# Nanobody variants against Replication factor A protein 3

Target, Replication factor A protein 3: MSDHQTPRVNASYVSNFTGQNVRIAGKVLQIHGNSATIDAQGTVAIQLDAGTHIKTVGNVVEVIGKVNGDQSIKELFSSDFGPNVELSAIEAVVQATHTYRELFYDAKQ

Starting nanobody, numbered sequentially along the chain: QVQLVESGGGSVQAGGSLRLSCAASGSTSNILKMGWYRQAPGKQRELVAAIDYRGSTVYADFVKGRFTISRDNAKNTVYLQMNSLKPEDTAVYYCKAKSLVAPDSADIEIYWGQGTQVTVSS

Folding the sequences together gives this model.
């Protein structure tokens, strides 16, 4: 079995994890029906779960979800952190993770 | 492994109240979210309410303020207070938990309880 891996991504890395679960945080841009878009250094589409916590445009959310072939993410879990989140700190964690990818993750996992 | 045990179901007249409990046991430290779903005969299972590890709640539209979900972290138990019950609330109510496989994983496992019957007579 693989190690405990947690791919934290932004929009630029989503395609590297097609078919895999990822963690992504971003600011909610739009909510339409069963879908939403978030800004995670680029726009990412989220297919919402029925129990989604993605309810407020402008809030920062974290999503755990599976990357689809079209690079949208099917929500497995979401959390709403409100409007007052330092996105630069989130992006710094994402960049550190991907700078040391060979040390932390196998991209195929 | 997480086990979920529901209790508090039963029969009540319309306008009455019931409180459901769901106690989680086993590997509970990685639980992200717990909630209640219901299924009436011939219908699909539907969300009623859920609460995440940060205390944020979601409710189905049909609840309309009649039900309240809450959590006791010390007991790893979630509650559904159901007030102003209607015959259409009659269903089997299931507890659901979403848990990380491991603390830093993005893999989620889903656990269900065995269900508790709620019957509301007019």
């Amino acid at each position: 079995m693989s190690d405990h891996q947690t791919p934290r991504v932004n929009a630029s890395y989503v395609s590297n994890f097609t078919g895999q679960n990822v963690r992504i945080a971003g600011k909610v841009l739009q909510i339409h029906g069963n879908s939403a878009t978030i800004d995670a250094q680029g726009t990412v589409a989220i297919q919402l779960d029925a129990g989604t916590h993605i309810k407020t445009v402008g809030n920062v959310v974290e999503v755990i979800g599976k990357v689809n072939g079209d690079q949208s993410i099917k929500e497995l879990f979401s959390s709403d952190f409100g409007p007052n989140v330092e996105l630069s700190a989130i992006e710094a964690v994402v960049q550190a993770t991907h700078t040391y990818r060979e040390l932390f993750y196998d991209a195929k996992q | 492994q997480v086990q979920l045990v529901e209790s508090g179901g039963g029969s009540v007249q319309a306008g009455g109240s019931l409180r459901l409990s769901c106690a989680a046991s086993g590997s509970t430290s990685n639980i992200l979210k717990m909630g209640w779903y219901r299924q009436a005969p011939g219908k699909q299972r539907e969300l009623v309410a859920a609460i995440d590890y940060r205390g944020s709640t979601v409710y189905a539209d049909f609840v309309k303020g009649r039900f309240t979900i809450s959590r006791d972290n010390a007991k790893n138990t979630v509650y559904l207070q159901m007030n102003s019950l209607k015959p259409e609330d009659t269903a089997v109510y299931y507890c659901k938990a979403k848990s990380l496989v491991a603390p830093d994983s993005a893999d989620i496992e889903i656990y269900w309880g065995q269900g508790t019957q709620v019957t509301v007579s007019s």

All structures and binding changes here are computed predictions, not measurements.

## 1. L32F

Q: The binder's L32, in CDR1, rests against target F77. Is L32F expected to keep, gain or lose binding?

A: It is likely to lose a great deal. The variant has no reliable modelled pose, perhaps because a rigid ring fits poorly where leucine meets F77. Leucine stays.

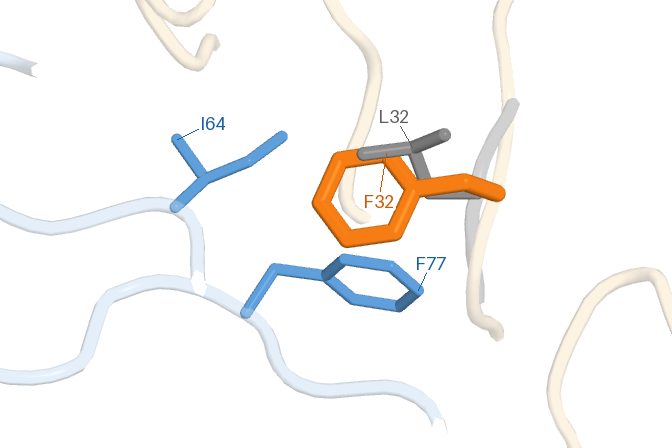
L32F overlaid on the earlier pose near target I64 and F77, with the old side chain gray, the new one orange and target residues blue. Dashes in these pictures mark polar contacts in a single prediction; only those that persist from model to model count as bonds in the text.

## 2. L100R

Q: The binder's L100, in CDR3, only grazes target R23 and I64. Is L100R harmful or helpful?

A: Very harmful, by the prediction, and it is dropped. No dependable pose emerges. A positive charge placed beside target R23 may be repelled.

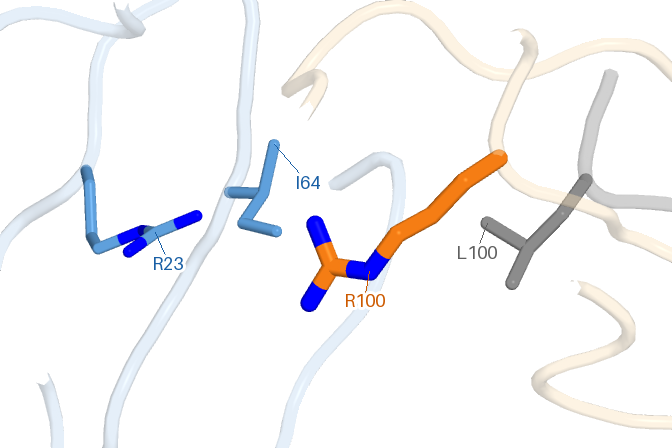
L100R beside target R23 and I64.

## 3. K33G

Q: The binder's K33, in CDR1, hydrogen-bonds to the backbone of target G51 and lies against F77. Would K33G be worth keeping?

A: Yes, predicted binding improves, and this becomes the best design so far. Glycine hardly reaches F77, but binder L47 now meets target G51, and binder V58 trades target G51 for K55. Binder R54 loses its bond to the target's D80 backbone. Removing the long lysine may let the surfaces settle together differently.

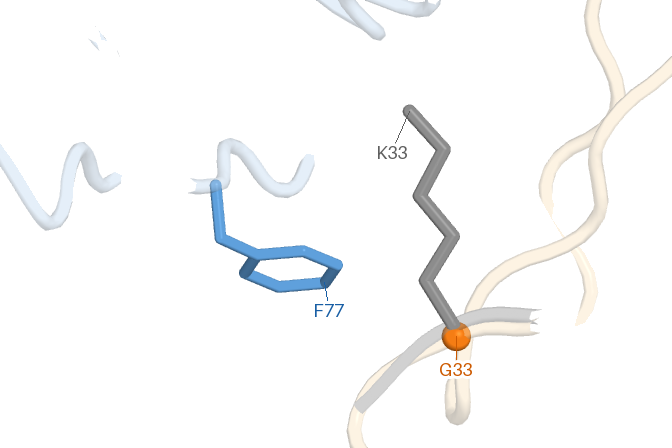
K33G near target F77, with the earlier binder overlaid on the variant's pose.

## 4. L32Y and S56T

Q: Binder L32 leans on target F77, while S56, in CDR2, brushes target H53 and D80. Would L32Y with S56T beat the best design so far?

A: Probably not; it is predicted to fall short, and neither change is kept. Both new residues touch what the old ones did, but binder residues 104 to 106 lose their backbone hydrogen bonds to target T6. That could reflect a shift in seating, though neither change can be blamed alone.

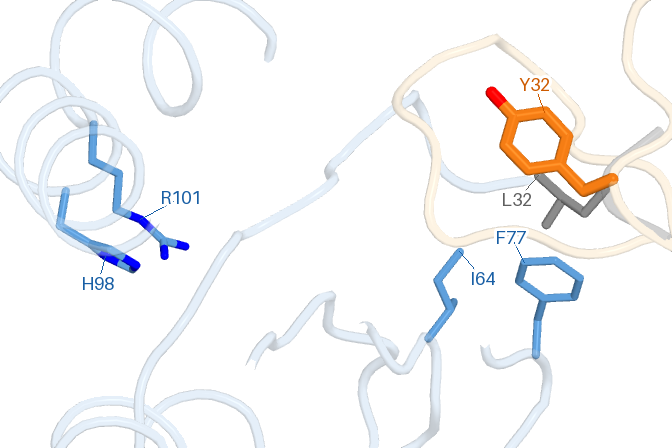
L32Y with target I64, F77, H98 and R101.

## 5. K98I

Q: Binder K98, in CDR3, forms a salt bridge with target D49 and a hydrogen bond to the L76 backbone. How would K98I affect complex formation?

A: Complex formation is predicted to be disfavoured, so lysine stays. Isoleucine lies against target F77 but can make neither polar link, and binder I108 loses contact with target I64. The site appears to need lysine's charged tip more than a hydrophobic contact.

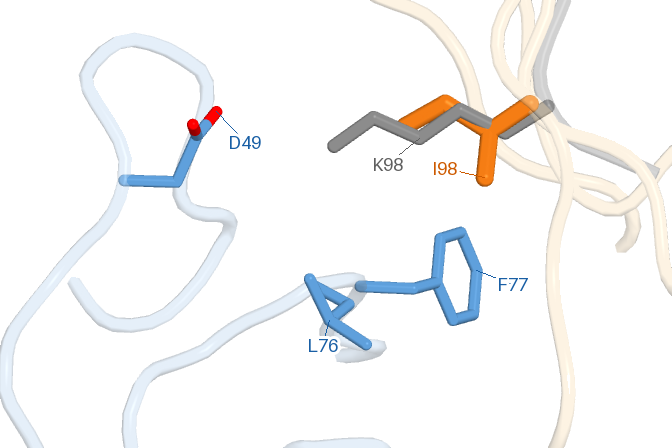
K98I with target D49, L76 and F77.

## 6. S56N

Q: Binder S56 makes only glancing contact with target H53 and D80. How does S56N compare in affinity with the best design so far?

A: The two are predicted to match closely, and serine is retained. Asparagine's longer side chain reaches the target's D80 backbone with a hydrogen bond, but this brings no evident advantage here.

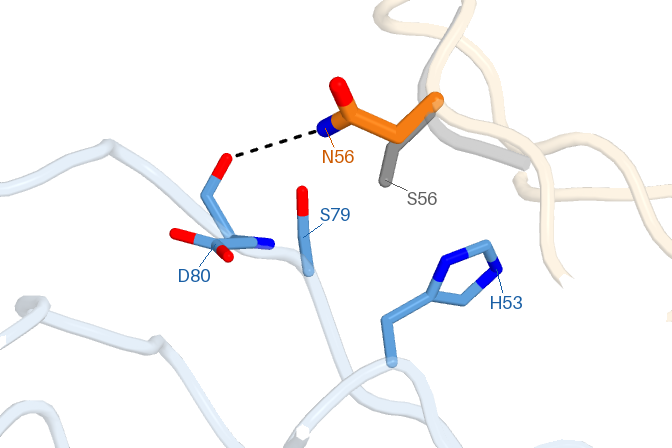
S56N with target H53, S79 and D80.

## 7. S27H

Q: Binder S27, in CDR1, has no lasting contact with the target. Should S27H keep, gain or lose binding?

A: It is likely to keep it. Histidine finds no stable partner either, which probably explains the lack of effect. The change is not adopted.

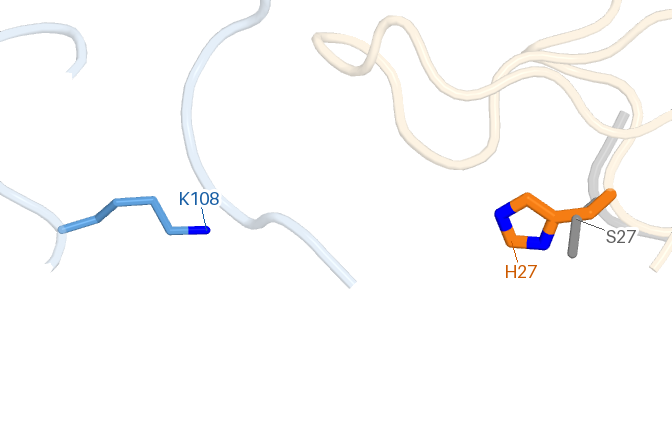
S27H shown with target K108.

## 8. D104S

Q: Binder D104, in CDR3, hydrogen-bonds with target T6, including a link between the two backbones. Does D104S help or harm?

A: It harms predicted binding and is set aside. Serine only skims target H4 and T6, and the hydrogen bonds are gone. Aspartate may hold the loop in a shape that presents its backbone to the target.

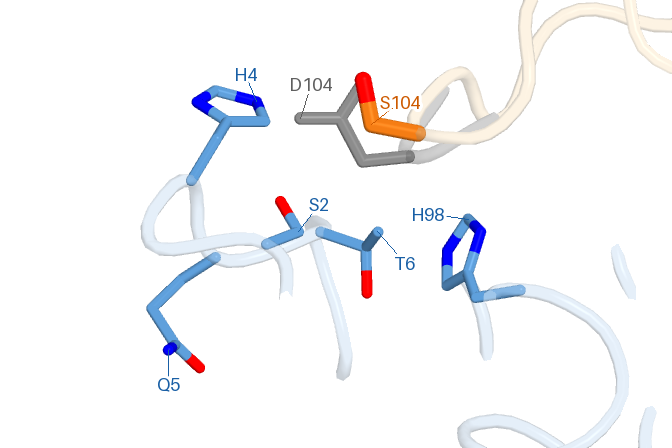
D104S with target S2, H4, Q5, T6 and H98.

## 9. R54L and V58T

Q: In the binder's CDR2, R54 lies against target F81, and V58 against H53 and K55. Would R54L and V58T together be worth keeping?

A: Yes, modelled binding improves, and both carry forward. Leucine keeps the F81 contact, while threonine touches target G51 and hydrogen-bonds to the T52 backbone. Binder L47 also reaches target A50, and binder D52 and S56 gain hydrogen bonds with target D80 and H53, respectively. A hydrophobic partner for F81 and a hydroxyl near exposed backbone both seem suitable, but this variant cannot separate their effects.

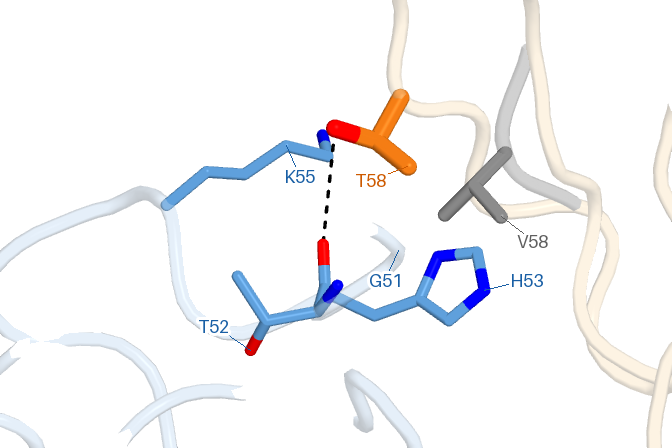
V58T with target G51, T52, H53 and K55.

## 10. T58L

Q: Binder T58 sits against target G51 and bonds to the T52 backbone. Would T58L beat the best design so far?

A: Probably not; it is predicted to fall far short, with no trustworthy pose. Leucine lacks the hydroxyl and is larger than threonine or valine, so it may crowd the target's loop. Threonine stays.

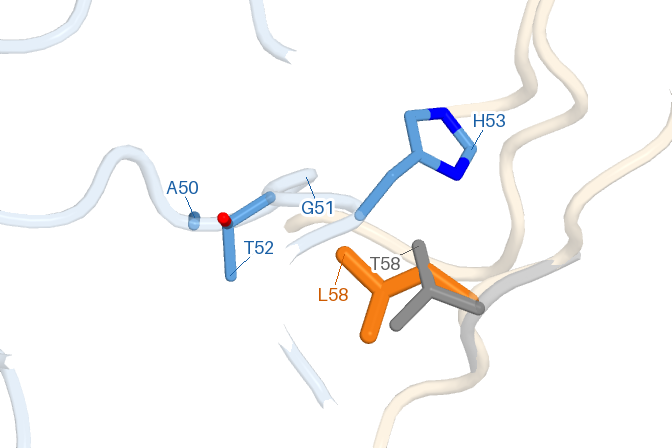
T58L overlaid on the earlier pose near target A50, G51, T52 and H53.

## 11. L32K

Q: Binder L32 still contacts target F77. What would L32K do to complex formation?

A: It is predicted to disfavour it, and leucine remains. Lysine also lies against F77, so the contacts do not explain the decline. Taken with the aromatic substitutions, it suggests a preference for a compact hydrophobic side chain.

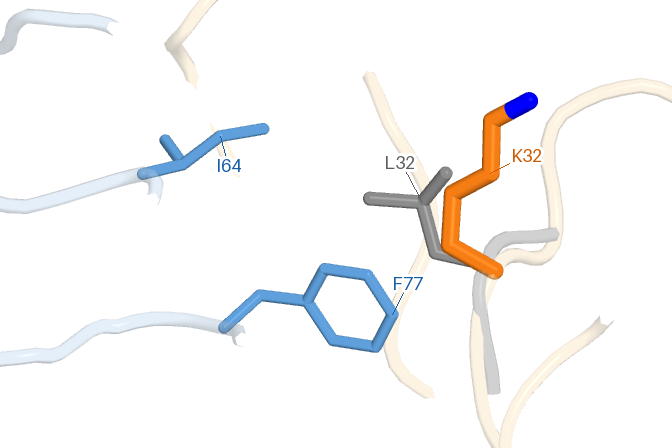
L32K with target I64 and F77.

## 12. L54R

Q: Binder L54 rests on target F81. How does the reversion L54R compare in affinity with the best design so far?

A: Its predicted affinity is lower, so leucine is kept. Arginine still touches F81, but binder D52 loses its bond to the target's D80 backbone, and binder K98 loses contact with target F77. With T58 unchanged, this shows that leucine contributes in its own right, probably as a better hydrophobic match for F81.

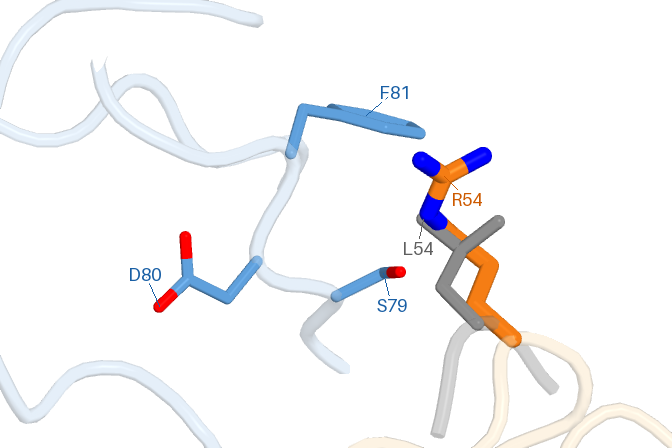
L54R with target S79, D80 and F81.

## 13. D107W

Q: Binder D107, in CDR3, hydrogen-bonds to target N21. Is D107W expected to keep, gain or lose binding?

A: A large loss is likely, and aspartate stays. Tryptophan lies against target H4 and N21, and binder V101 also reaches H4, but the hydrogen bond disappears. Added bulk seems a poor substitute for a small polar partner.

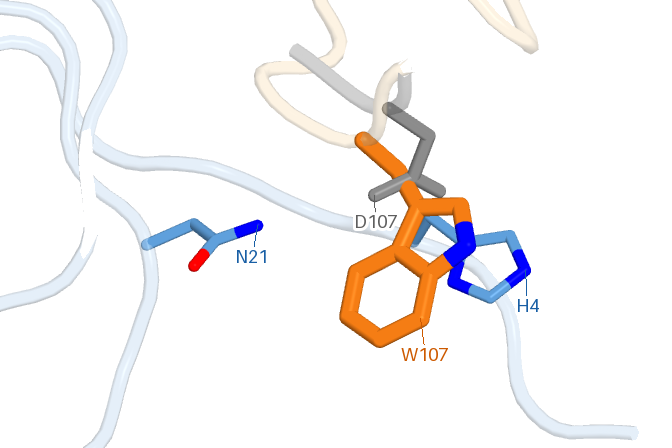
D107W with target H4 and N21.

## 14. T58S and D107G

Q: Binder T58 touches target G51 and bonds to the T52 backbone, while binder D107 bonds to target N21. Is T58S with D107G harmful or helpful?

A: Harmful, according to the prediction, so both are dropped. Serine keeps the T52 bond and adds one to target K55, but gives up the G51 contact. Glycine scarcely touches N21. The missing methyl group, the missing carboxylate or both could be responsible.

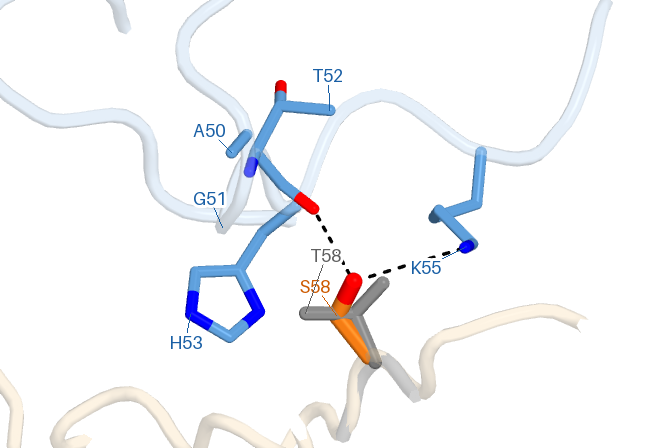
T58S with target A50, G51, T52, H53 and K55.

## 15. S56N

Q: With L54 and T58 in place, binder S56 makes a hydrogen bond from its backbone to target H53. Would S56N be worth keeping in this setting?

A: Yes, predicted binding improves, and it carries forward. Asparagine nestles against target H53 and D80 and bonds to the D80 backbone, while binder T58 gains a bond to H53. Binder D52 loses its D80 bond, and binder K98 its contact with target F77. The same change was neutral earlier, so the altered neighbours may position the amide more usefully.

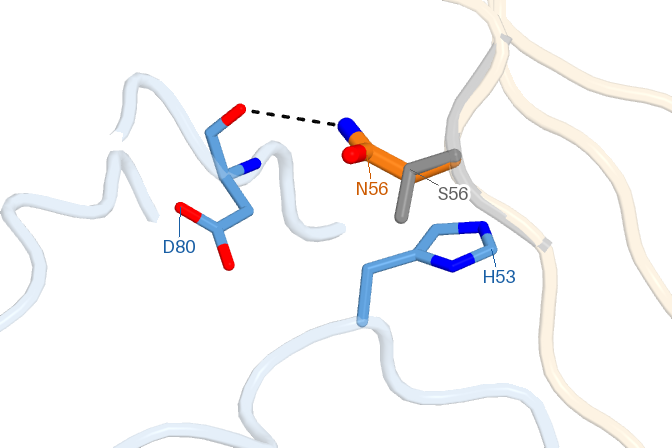
S56N near target H53 and D80, with the earlier binder overlaid on the variant's pose.

## 16. D52N

Q: Binder D52, in CDR2, lies against target H53 and F77. Would D52N beat the best design so far?

A: Most likely, yes: predicted binding rises, and the change is adopted. Asparagine keeps both contacts and hydrogen-bonds to the target's S78 backbone. Binder T58 gains a bond to target K55, while binder A106 loses its packing against target T6. Unlike a carboxylate, the amide can donate a hydrogen bond, and it may also relieve repulsion from target D80.

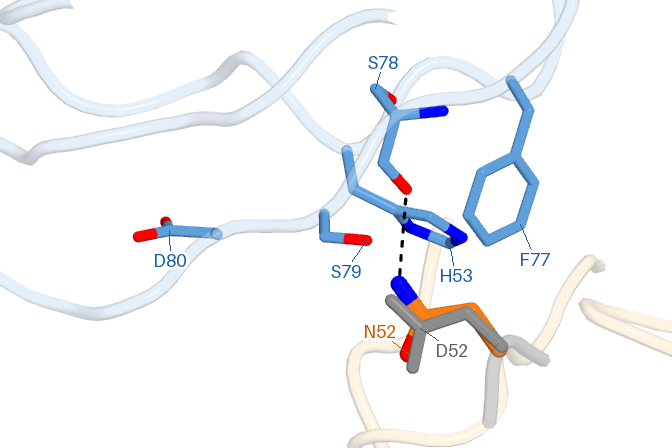
D52N with target H53, F77, S78, S79 and D80.

## 17. S29E and L100D

Q: The backbone of binder S29, in CDR1, bonds to target R101, and binder L100 grazes target R23, I64 and H98. How would S29E with L100D affect complex formation?

A: It is predicted to be essentially unaffected, and neither change is kept. Glutamate lies against R101 without the earlier bond, and aspartate forms a salt bridge with R23, but binder D107 loses its bond to target N21. Gains and losses may cancel.

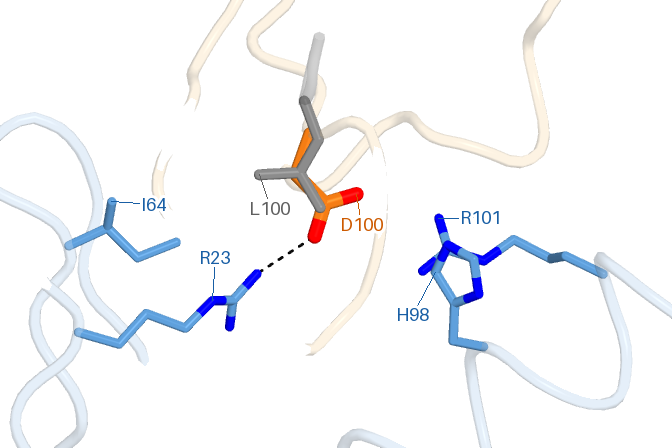
L100D with target R23, I64, H98 and R101.

## 18. L54D

Q: Binder L54 remains against target F81. How does L54D compare in affinity with the best design so far?

A: Its predicted affinity is far lower, and leucine stays. Aspartate leaves F81 and hydrogen-bonds to target S79, as does binder N52, while binder A106 regains its packing against target T6. These contacts apparently cannot offset losing the hydrophobic one and placing a negative charge near target D80.

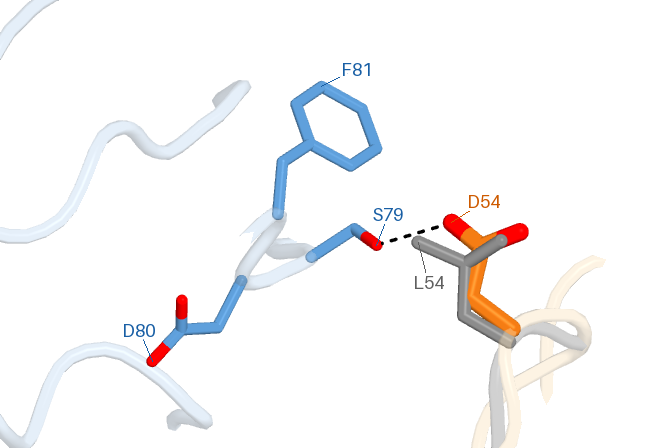
L54D with target S79, D80 and F81.

## The resulting design

The best design overall is variant 16, carrying K33G, D52N, R54L, S56N and V58T. It has a confidently modelled interface and is predicted to bind far better than the starting nanobody.

Final sequence: QVQLVESGGGSVQAGGSLRLSCAASGSTSNILGMGWYRQAPGKQRELVAAINYLGNTTYADFVKGRFTISRDNAKNTVYLQMNSLKPEDTAVYYCKAKSLVAPDSADIEIYWGQGTQVTVSS

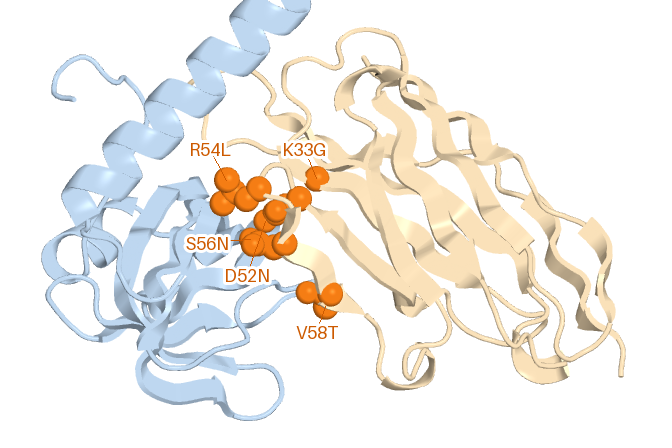
The whole final complex, with the target pale blue, the binder pale orange and side chains that differ from the start as orange spheres.

## What this target wants from a binder

The predictions favour hydrophobic partners for the target's two phenylalanines: binder L32 and Y53 against F77, and L54 against F81. Glycine is preferred to lysine at binder position 33. Binder L47 covers target A50 and G51, and I108 covers target I64 and L76.

Elsewhere in CDR2, they favour compact, neutral hydrogen-bonding side chains. Binder N52, N56 and T58 engage the target backbone at S78, D80 and T52, respectively, with the benefit of N56 depending on its neighbours. In CDR3, they favour keeping K98 for target D49, D107 for target N21, and aspartate at 104, possibly for loop shape.

On the binder, the predictions argue against aromatic residues or lysine at 32, charge at 54, leucine at 58, isoleucine at 98, arginine at 100 and tryptophan at 107. A new hydrogen bond or salt bridge does not guarantee better predicted binding, especially when an existing contact is lost along the way.